Design review of a minibinder against a bacterial HMA domain-containing protein

The target was a bacterial HMA domain-containing protein, or possibly one domain of it: MFKRIFILQTIMFTSFISACKQNQNECVYEGLKYECGVLVLSVAKEYVESAELADFSKVNSGYLRLVDPELGRVIIEFDKNIESNLLKSHIQALSSIKGVKRVHYLPASQVD

The starting minibinder was: SAEKLRKKLLKIFKRYFKKLKKQVKKDGEKNILAPAVHEAHQMLEVFKAFLPDDEFKKLVEEVDKEIDKFEKWLKENQ

Folding the sequences together gives this model.
């Protein structure tokens, strides 16, 4: 009796947690699934820690989630509810910063 | 040797991009750059554990060149 009740409670609890975790972080940009409000930059090694990138993030309420000089990678997180046109304009502006090679969305992971 | 391993790992990236080019030719999907760059960086994070730091840095530079070539190829095949 306890064994069956415990199993049902565990399964139901796990299912609810998984469902809640999945529905807040996926957005569709240009027909593909990405993390909402997140941009990934490929940056020349000597520019990864530039003041211009930090200032852009600060001015536009972005959070520098990752600054990786070894990979030349910067991840900037904006408000997850940011308008898609504004996020696209951030891509254009960031692409103009010295040392920035590419700016693109962060693919959403397939999570259970 | 570490250099021999780095060259083998680089071949994995070159094969990956060759496969992506075939996929683009088959289905015409242009919005593949972001997933491709992301996957390449995830592979680098895994491979970091297998190389001395100086060889890993060389691998990163070589893979970045392969990404640049792939991006150029995508633009030329629009």
């Amino acid at each position: 009796m306890f064994k069956r009740i415990f199993i049902l409670q565990t399964i139901m609890f796990t299912s609810f947690i998984s469902a809640c975790k999945q529905n807040q972080n996926e957005c569709v940009y240009e027909g593909l699934k990405y993390e909402c409000g997140v941009l990934v930059l490929s940056v020349a090694k000597e520019y990864v820690e530039s003041a211009e990138l930090a200032d852009f993030s600060k001015v536009n309420s972005g959070y520098l989630r990752l600054v990786d000089p070894e990979l030349g990678r910067v991840i900037i997180e904006f408000d997850k509810n940011i308008e898609s046109n504004l996020l696209k304009s951030h891509i254009q502006a960031l692409s103009s910063i010295k040392g920035v090679k590419r700016v693109h969305y962060l693919p959403a992971s397939q999570v259970d | 040797s570490a250099e021999k391993l780095r060259k083998k790992l680089l071949k994995i990236f070159k094969r990956y991009f060759k496969k992506l080019k075939k996929q683009v030719k088959k289905d015409g999907e242009k919005n593949i750059l972001a997933p491709a760059v992301h996957e390449a960086h995830q592979m680098l994070e895994v491979f970091k554990a297998f190389l001395p730091d100086d060889e890993f840095k060389k691998l990163v530079e070589e893979v970045d060149k392969e990404i640049d070539k792939f991006e150029k190829w995508l633009k030329e095949n629009q």

All structures and binding outcomes described here were predicted by computer, and none came from an assay.

Trial 1 gave the binder histidine in place of Val37, isoleucine in place of His41, glutamate in place of Val60 and valine in place of Asp64, which seemed highly unfavorable to predicted binding against the starting baseline. The valines had rested against target His104 and Leu71, His41 had lain against target Arg73, and Asp64 had formed salt bridges with target Lys101 and Arg102. The variant could not be placed reliably, perhaps because it gave up both nonpolar contact and charge pairing.

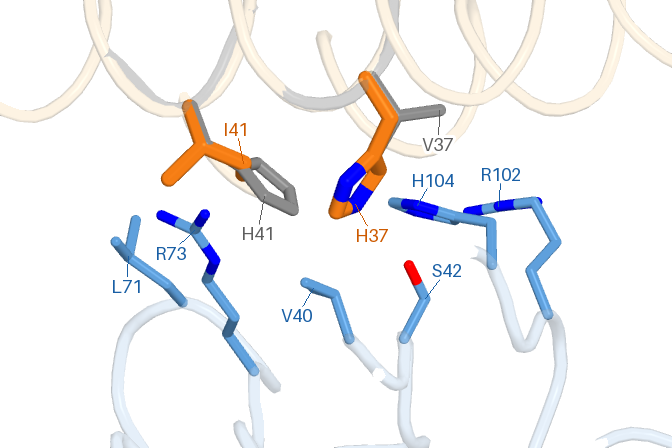
Histidine in place of Val37 and isoleucine in place of His41, overlaid on the baseline pose near target Arg73 and His104, with old side chains gray, new ones orange and target residues blue. Dashes in these pictures mark polar contacts in a single prediction; the discussion ignores those that don't recur across predictions.

When trial 2 introduced glutamate in place of Ala34, asparagine in place of Lys48 and of Asp68, and histidine in place of Lys57, the predicted verdict was severe impairment. Binder Ala34 had sat against target His104, while binder Lys48 and Asp68 had paired with target Glu70 and Arg102. Lys57 had no steady partner. No dependable complex emerged, and either the neutralized charges or crowding at position 34 could have been responsible.

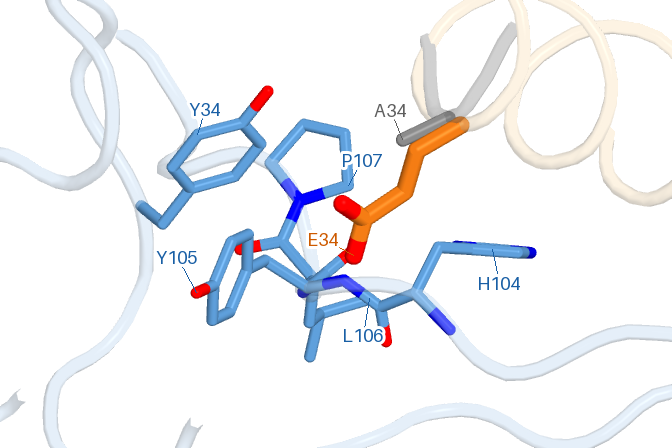
Glutamate in place of Ala34, overlaid near target Tyr34 and His104.

In trial 3, the binder with leucine in place of Pro35, phenylalanine in place of His38, serine in place of Glu39 and glutamate in place of His41 was predicted to underperform the baseline by far. His38 had leaned on target Leu106 and Pro107, and His41 on target Arg73, while the other two made little or no contact. An acid near arginine might have looked attractive, but the variant's placement was uncertain and the contacts left the loss unexplained.

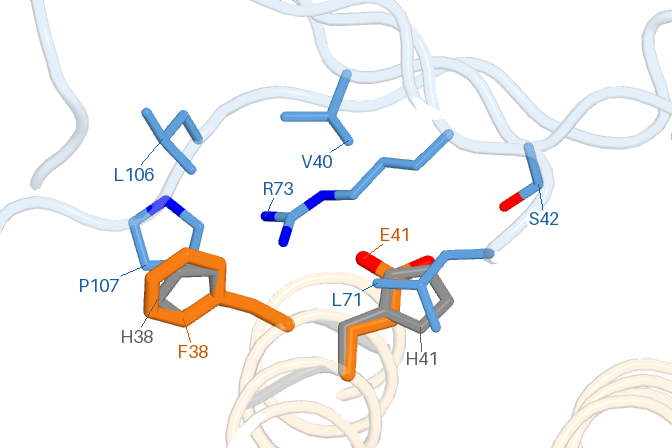
Phenylalanine in place of His38 and glutamate in place of His41, overlaid near target Arg73, Leu106 and Pro107.

In trial 4, the computed consequence of glutamate in place of Ala34, tyrosine in place of Leu44, serine in place of Glu45 and alanine in place of Glu71 was greatly weakened binding. No clear arrangement was found. Serine removed a like charge beside target Asp68, but any relief was apparently outweighed by disturbing Ala34 against target His104, Leu44 against target Leu71, or the Glu71 salt bridge to target Arg102.

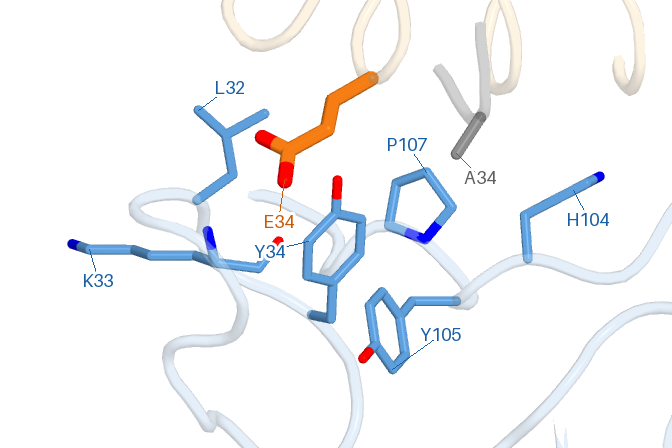
Glutamate in place of Ala34, overlaid near target Leu32, Tyr34 and His104.

In trial 5, asparagine in place of Val37, glycine in place of His38, histidine in place of Lys48 and alanine in place of Lys75 seemed strongly unfavorable to modelled binding. Glycine deleted the side chain that had met target Leu106 and Pro107, asparagine made the partner of target His104 polar, and a mostly neutral histidine probably paired poorly with target Glu70. These remained inferences, since the complex was not reliably predicted.

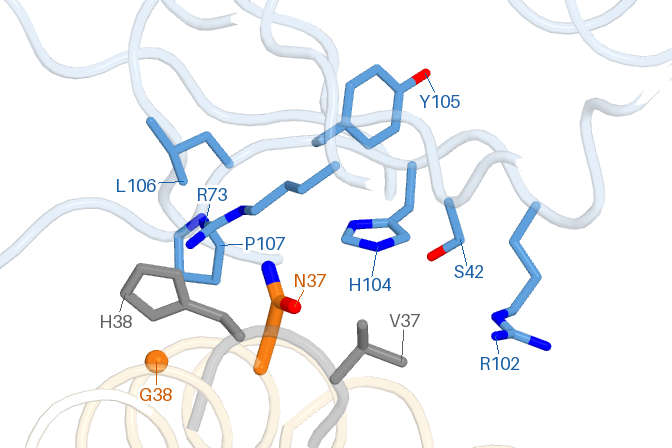
Asparagine in place of Val37 and glycine in place of His38, overlaid near target His104, Leu106 and Pro107.

When trial 6 introduced arginine in place of Lys48 and isoleucine in place of Val60, the predicted verdict was essentially no change. Arginine kept the salt bridge to target Glu70, and isoleucine stayed against target Leu71 while also reaching Glu70. Binder Asn31 gained contact with target Leu32. Both positions apparently tolerated a slightly larger residue of the same character, but neither mutation was carried forward.

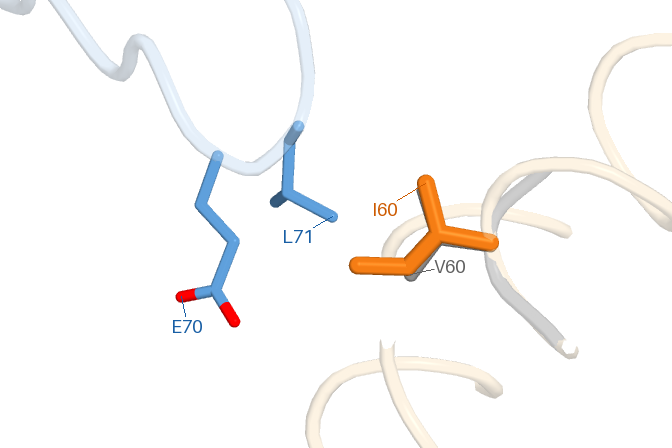
Isoleucine in place of Val60 beside target Glu70 and Leu71, with the old binder overlaid on the new pose.

In trial 7, the binder with glutamate in place of Val37 and serine in place of His38 fell far below the baseline in predicted binding. These neighbors on the binder's second helix had covered target His104, Leu106 and Pro107. The variant found no convincing fit, suggesting that a charged side chain and a small polar one were together a poor cover for this partly nonpolar patch.

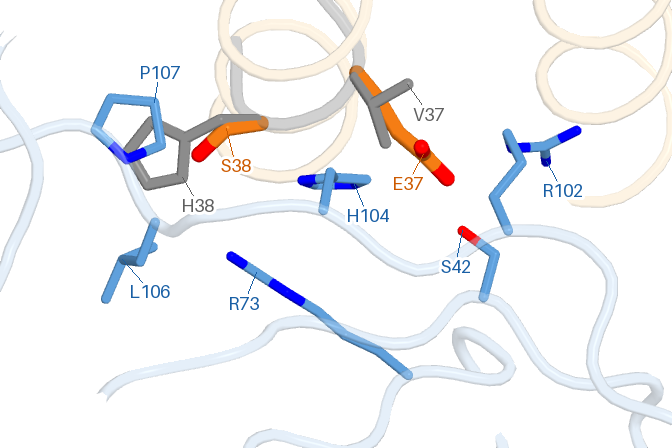
Glutamate in place of Val37 and serine in place of His38, overlaid near target His104, Leu106 and Pro107.

In trial 8, the predicted consequence of glutamate in place of Ala2 and of Lys57, valine in place of His38 and lysine in place of Glu61 was weakened binding. Only His38 had touched the target steadily, so a poorer fit against target Leu106 and Pro107 was plausible. The new geometry was uncertain, however, and the altered surface charges could also have mattered.

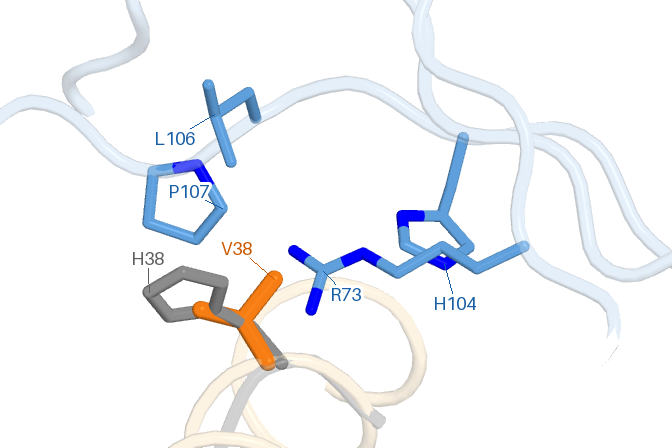
Valine in place of His38, with target His104, Leu106 and Pro107.

In trial 9, aspartate in place of His41 and alanine in place of Lys57 seemed highly favorable to predicted binding. Where histidine had merely lain against target Arg73, aspartate formed a salt bridge. Ala57 grazed target Lys45, and removing a positive charge there may also have helped. The binder shifted, bringing its Asn31 against target Leu32 and its Ala34 against target Tyr34. The salt bridge was the likeliest explanation, although neither mutation was tested alone. Both entered the new baseline.

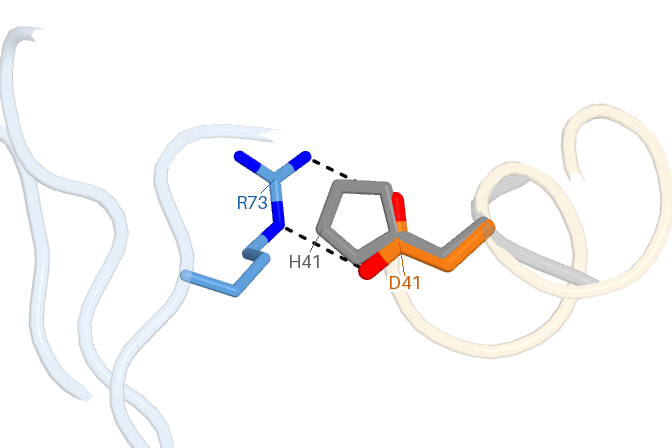
Aspartate in place of His41 beside target Arg73, with the old binder overlaid on the new pose.

When trial 10 introduced serine in place of Glu39, glutamate in place of Asp41, isoleucine in place of Met43 and tyrosine in place of Phe56, the computed verdict was severe impairment. Asp41 had paired with target Arg73, and Phe56 had rested against target Glu70 and Leu71. No trustworthy structure resulted. As in trial 3, glutamate may have been too long for position 41, though other mutations accompanied it both times, including the same serine.

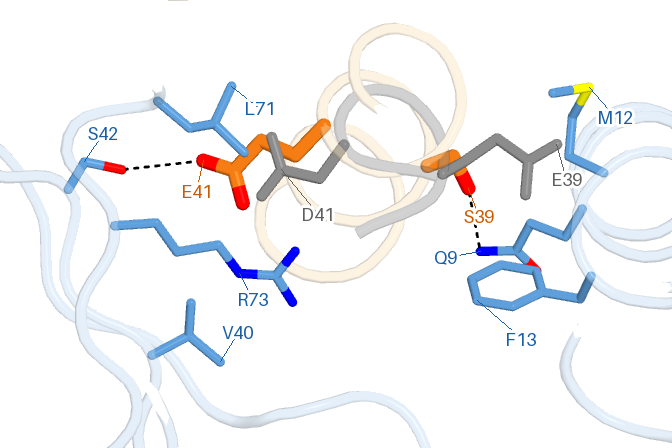
Glutamate in place of Asp41 and serine in place of Glu39, with target Met12, Phe13, Leu71 and Arg73.

In trial 11, the binder with glycine in place of Ala57 and asparagine in place of Glu61 roughly matched the baseline in predicted binding. Both original residues had only brushed target Lys45. Glycine still did, while asparagine made a hydrogen bond to it. Binder Asp68 gained a salt bridge to target Lys101, but Ala34 lost contact with target Tyr34. The changes may have offset one another, and the baseline was kept.

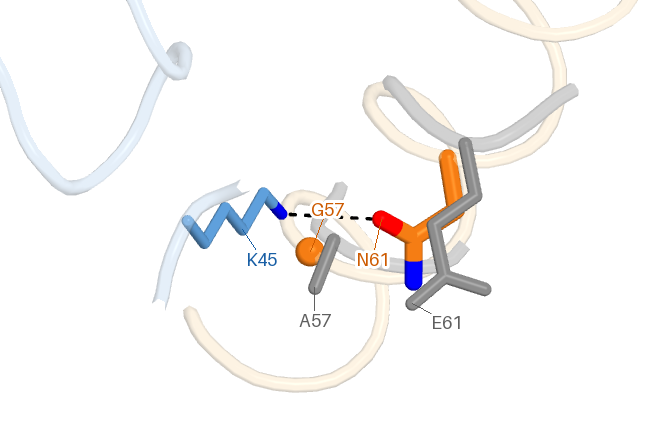
Asparagine in place of Glu61 and glycine in place of Ala57, with target Lys45.

In trial 12, the modelled consequence of glutamate in place of Ala34, aspartate in place of Val37, and tyrosine in place of Val60 and of Ile67 was much weaker binding. Ala34 and Val37 had shared target His104, while Val60 and Ile67 had met target Leu71 and Arg102. The variant had no well-defined position, possibly because acids and bulky rings fitted badly where aliphatic side chains had been.

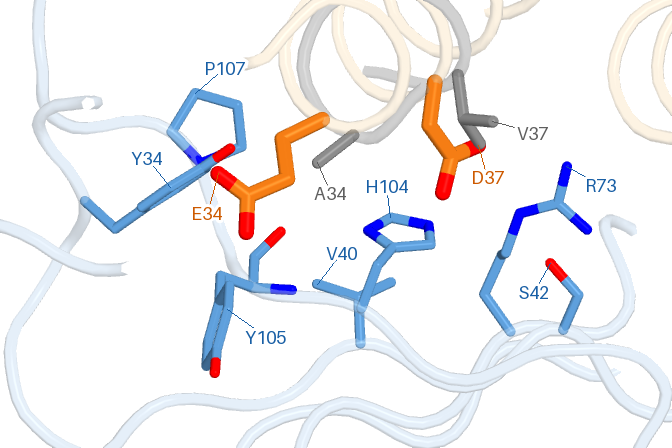
Glutamate in place of Ala34 and aspartate in place of Val37, overlaid near target Tyr34, Arg73 and His104.

In trial 13, phenylalanine in place of Tyr16, glycine in place of Glu39, glutamine in place of Glu55 and glutamate in place of Asp64 seemed favorable to predicted binding. Glu64 kept the salt bridges to target Lys101 and Arg102 and added Arg73, plausibly through its longer reach. Binder Asp68 also paired with target Lys101, while Asn31 left target Leu32. The other mutated positions had no steady target contact before or after, although indirect contributions could not be excluded. All four mutations joined the baseline.

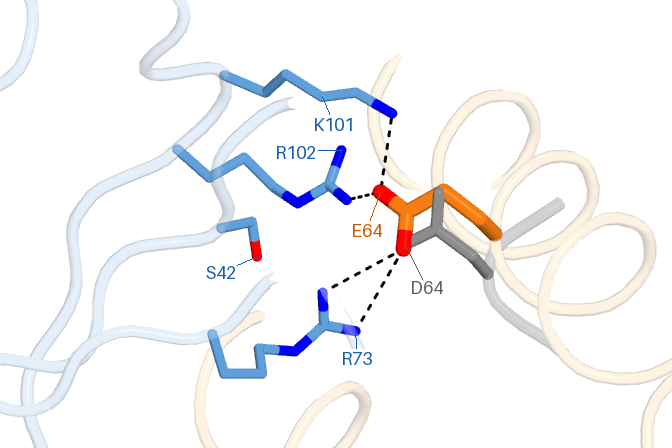
Glutamate in place of Asp64, with target Ser42, Arg73, Lys101 and Arg102.

When trial 14 introduced phenylalanine in place of Met43 and tyrosine in place of Glu71, the predicted verdict was major impairment. In this baseline, Met43 touched target Phe6, and Glu71 both lay along target Arg102 and paired with its charge. Tyrosine could not supply that salt bridge, but without a reliable complex its effect could not be separated from that of the rigid ring at position 43.

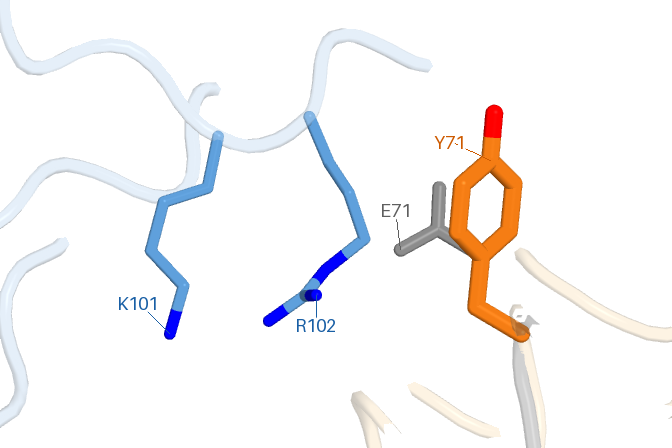
Tyrosine in place of Glu71, overlaid near target Lys101 and Arg102.

In trial 15, the binder with tyrosine in place of both Asp41 and Glu64 was predicted to bind far more weakly than the baseline. Both acids had paired with target Arg73, and Glu64 also with target Lys101 and Arg102. The variant settled into no credible orientation, consistent with this basic cluster needing negative partners, although the added bulk may also have interfered.

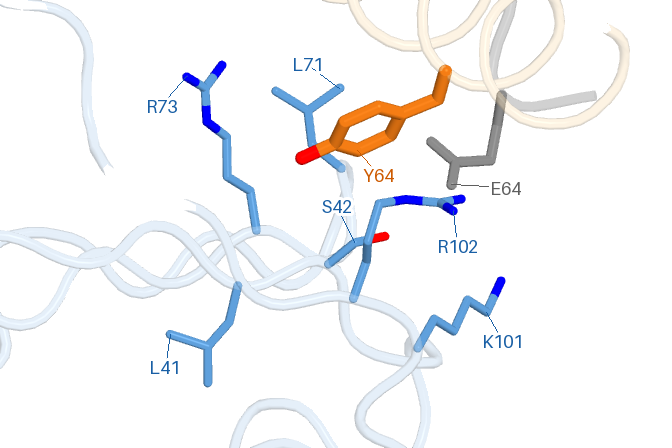
Tyrosine in place of Glu64, with target Arg73, Lys101 and Arg102.

In trial 16, the computed consequence of tryptophan in place of Lys19, histidine in place of Ala34, arginine in place of Glu45 and tyrosine in place of Val60 was greatly weakened binding. Some contacts looked promising: His34 added a hydrogen bond to the backbone of target Tyr105, and Arg45 turned a like-charge approach to target Asp68 into a salt bridge. However, Tyr60 only skimmed target Leu71, where valine had been seated, and Trp19 found no steady partner. The binder shifted, gaining some contacts but losing those of its Phe56 with target Glu70 and its Asp68 with target Lys101, along with the close fit of Glu71 against target Arg102. Those losses may have outweighed the gains.

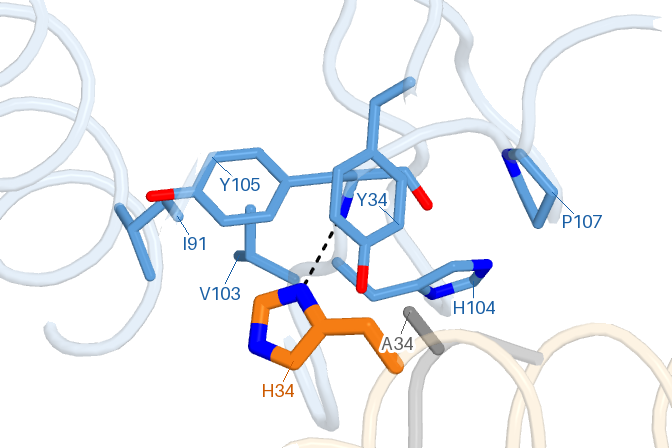
Histidine in place of Ala34, with target Tyr34, His104 and Tyr105.

In trial 17, threonine in place of Ala34, tyrosine in place of Phe56, glutamate in place of binder Asp68 and tryptophan in place of Glu71 seemed very unfavorable to predicted binding. The variant's placement was unresolved. Threonine may have crowded target Tyr34 and His104, and tryptophan removed an acid facing target Arg102. The subtler changes facing target Glu70 and Lys101 could have contributed too.

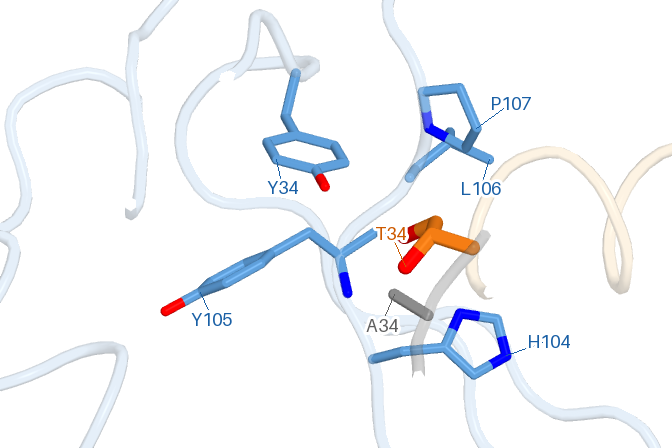
Threonine in place of Ala34, with target Tyr34 and His104.

When trial 18 introduced methionine in place of Arg15, tryptophan in place of Glu45, lysine in place of Phe56 and glutamine in place of Glu64, the predicted verdict was severe impairment. In a shifted complex, Lys56 formed a salt bridge with target Glu70, where phenylalanine had rested, while Met15 and Trp45 made no steady contact. Gln64 traded the acid's salt bridges for hydrogen bonds to target Arg73 and the backbone of target Leu71, and binder Asp68 lost target Lys101. Since glutamine is close to glutamate in size, the missing charge was a plausible contributor.

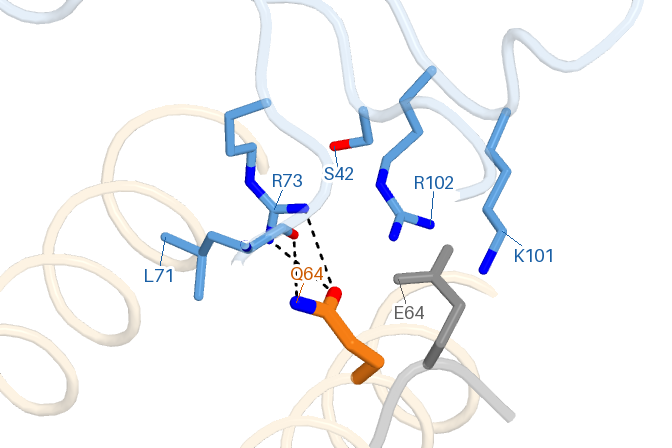
Glutamine in place of Glu64, with target Leu71, Arg73, Lys101 and Arg102.

The best design overall came from trial 13 and was predicted to bind far better than the start, with a confidently modelled interface. It carried Asp41 and Ala57 from trial 9, plus Phe16, Gly39, Gln55 and Glu64.

Its sequence was: SAEKLRKKLLKIFKRFFKKLKKQVKKDGEKNILAPAVHGADQMLEVFKAFLPDDQFAKLVEEVEKEIDKFEKWLKENQ

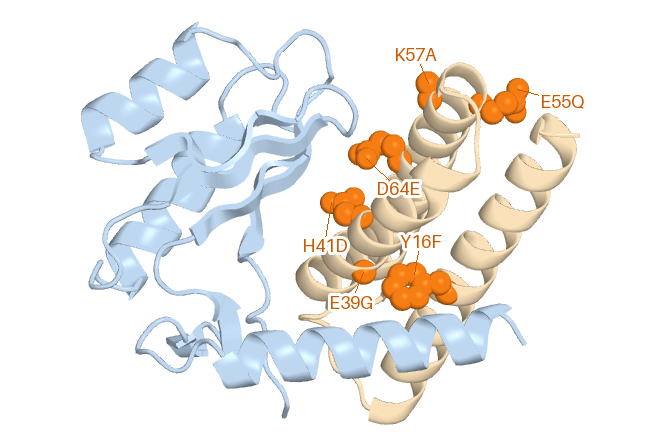
The whole final complex, with the target pale blue, the binder pale orange and side chains that differ from the start as orange spheres.

Above all, the predictions favored acidic binder residues facing target Arg73, Lys101 and Arg102: aspartate at 41 on the second helix, and glutamate at 64, aspartate at 68 and glutamate at 71 on the third. Length appeared to matter as well as charge, with the shorter acid preferred at 41 and the longer at 64. Binder Leu33 and Ile67 gave target Arg102 nonpolar support.

Around that center, the predictions favored a small alanine at 34 and valine at 37 against target His104, histidine at 38 against target Pro107, and valine or isoleucine at 60 against target Leu71. Target Glu70 was best served by lysine or arginine at 48 and phenylalanine at 56, while binder Asn31 hydrogen-bonded to the backbone of target Glu30.

The predictions disfavored variants with larger residues at binder position 34, polar ones at 37, replacements for His38, glutamate or tyrosine at 60, or neutral residues in place of the acids facing the basic cluster. Binder Glu45 remained near the like charge of target Asp68, yet no variant replacing it helped. Because every trial combined mutations, these preferences for individual positions remained inferences.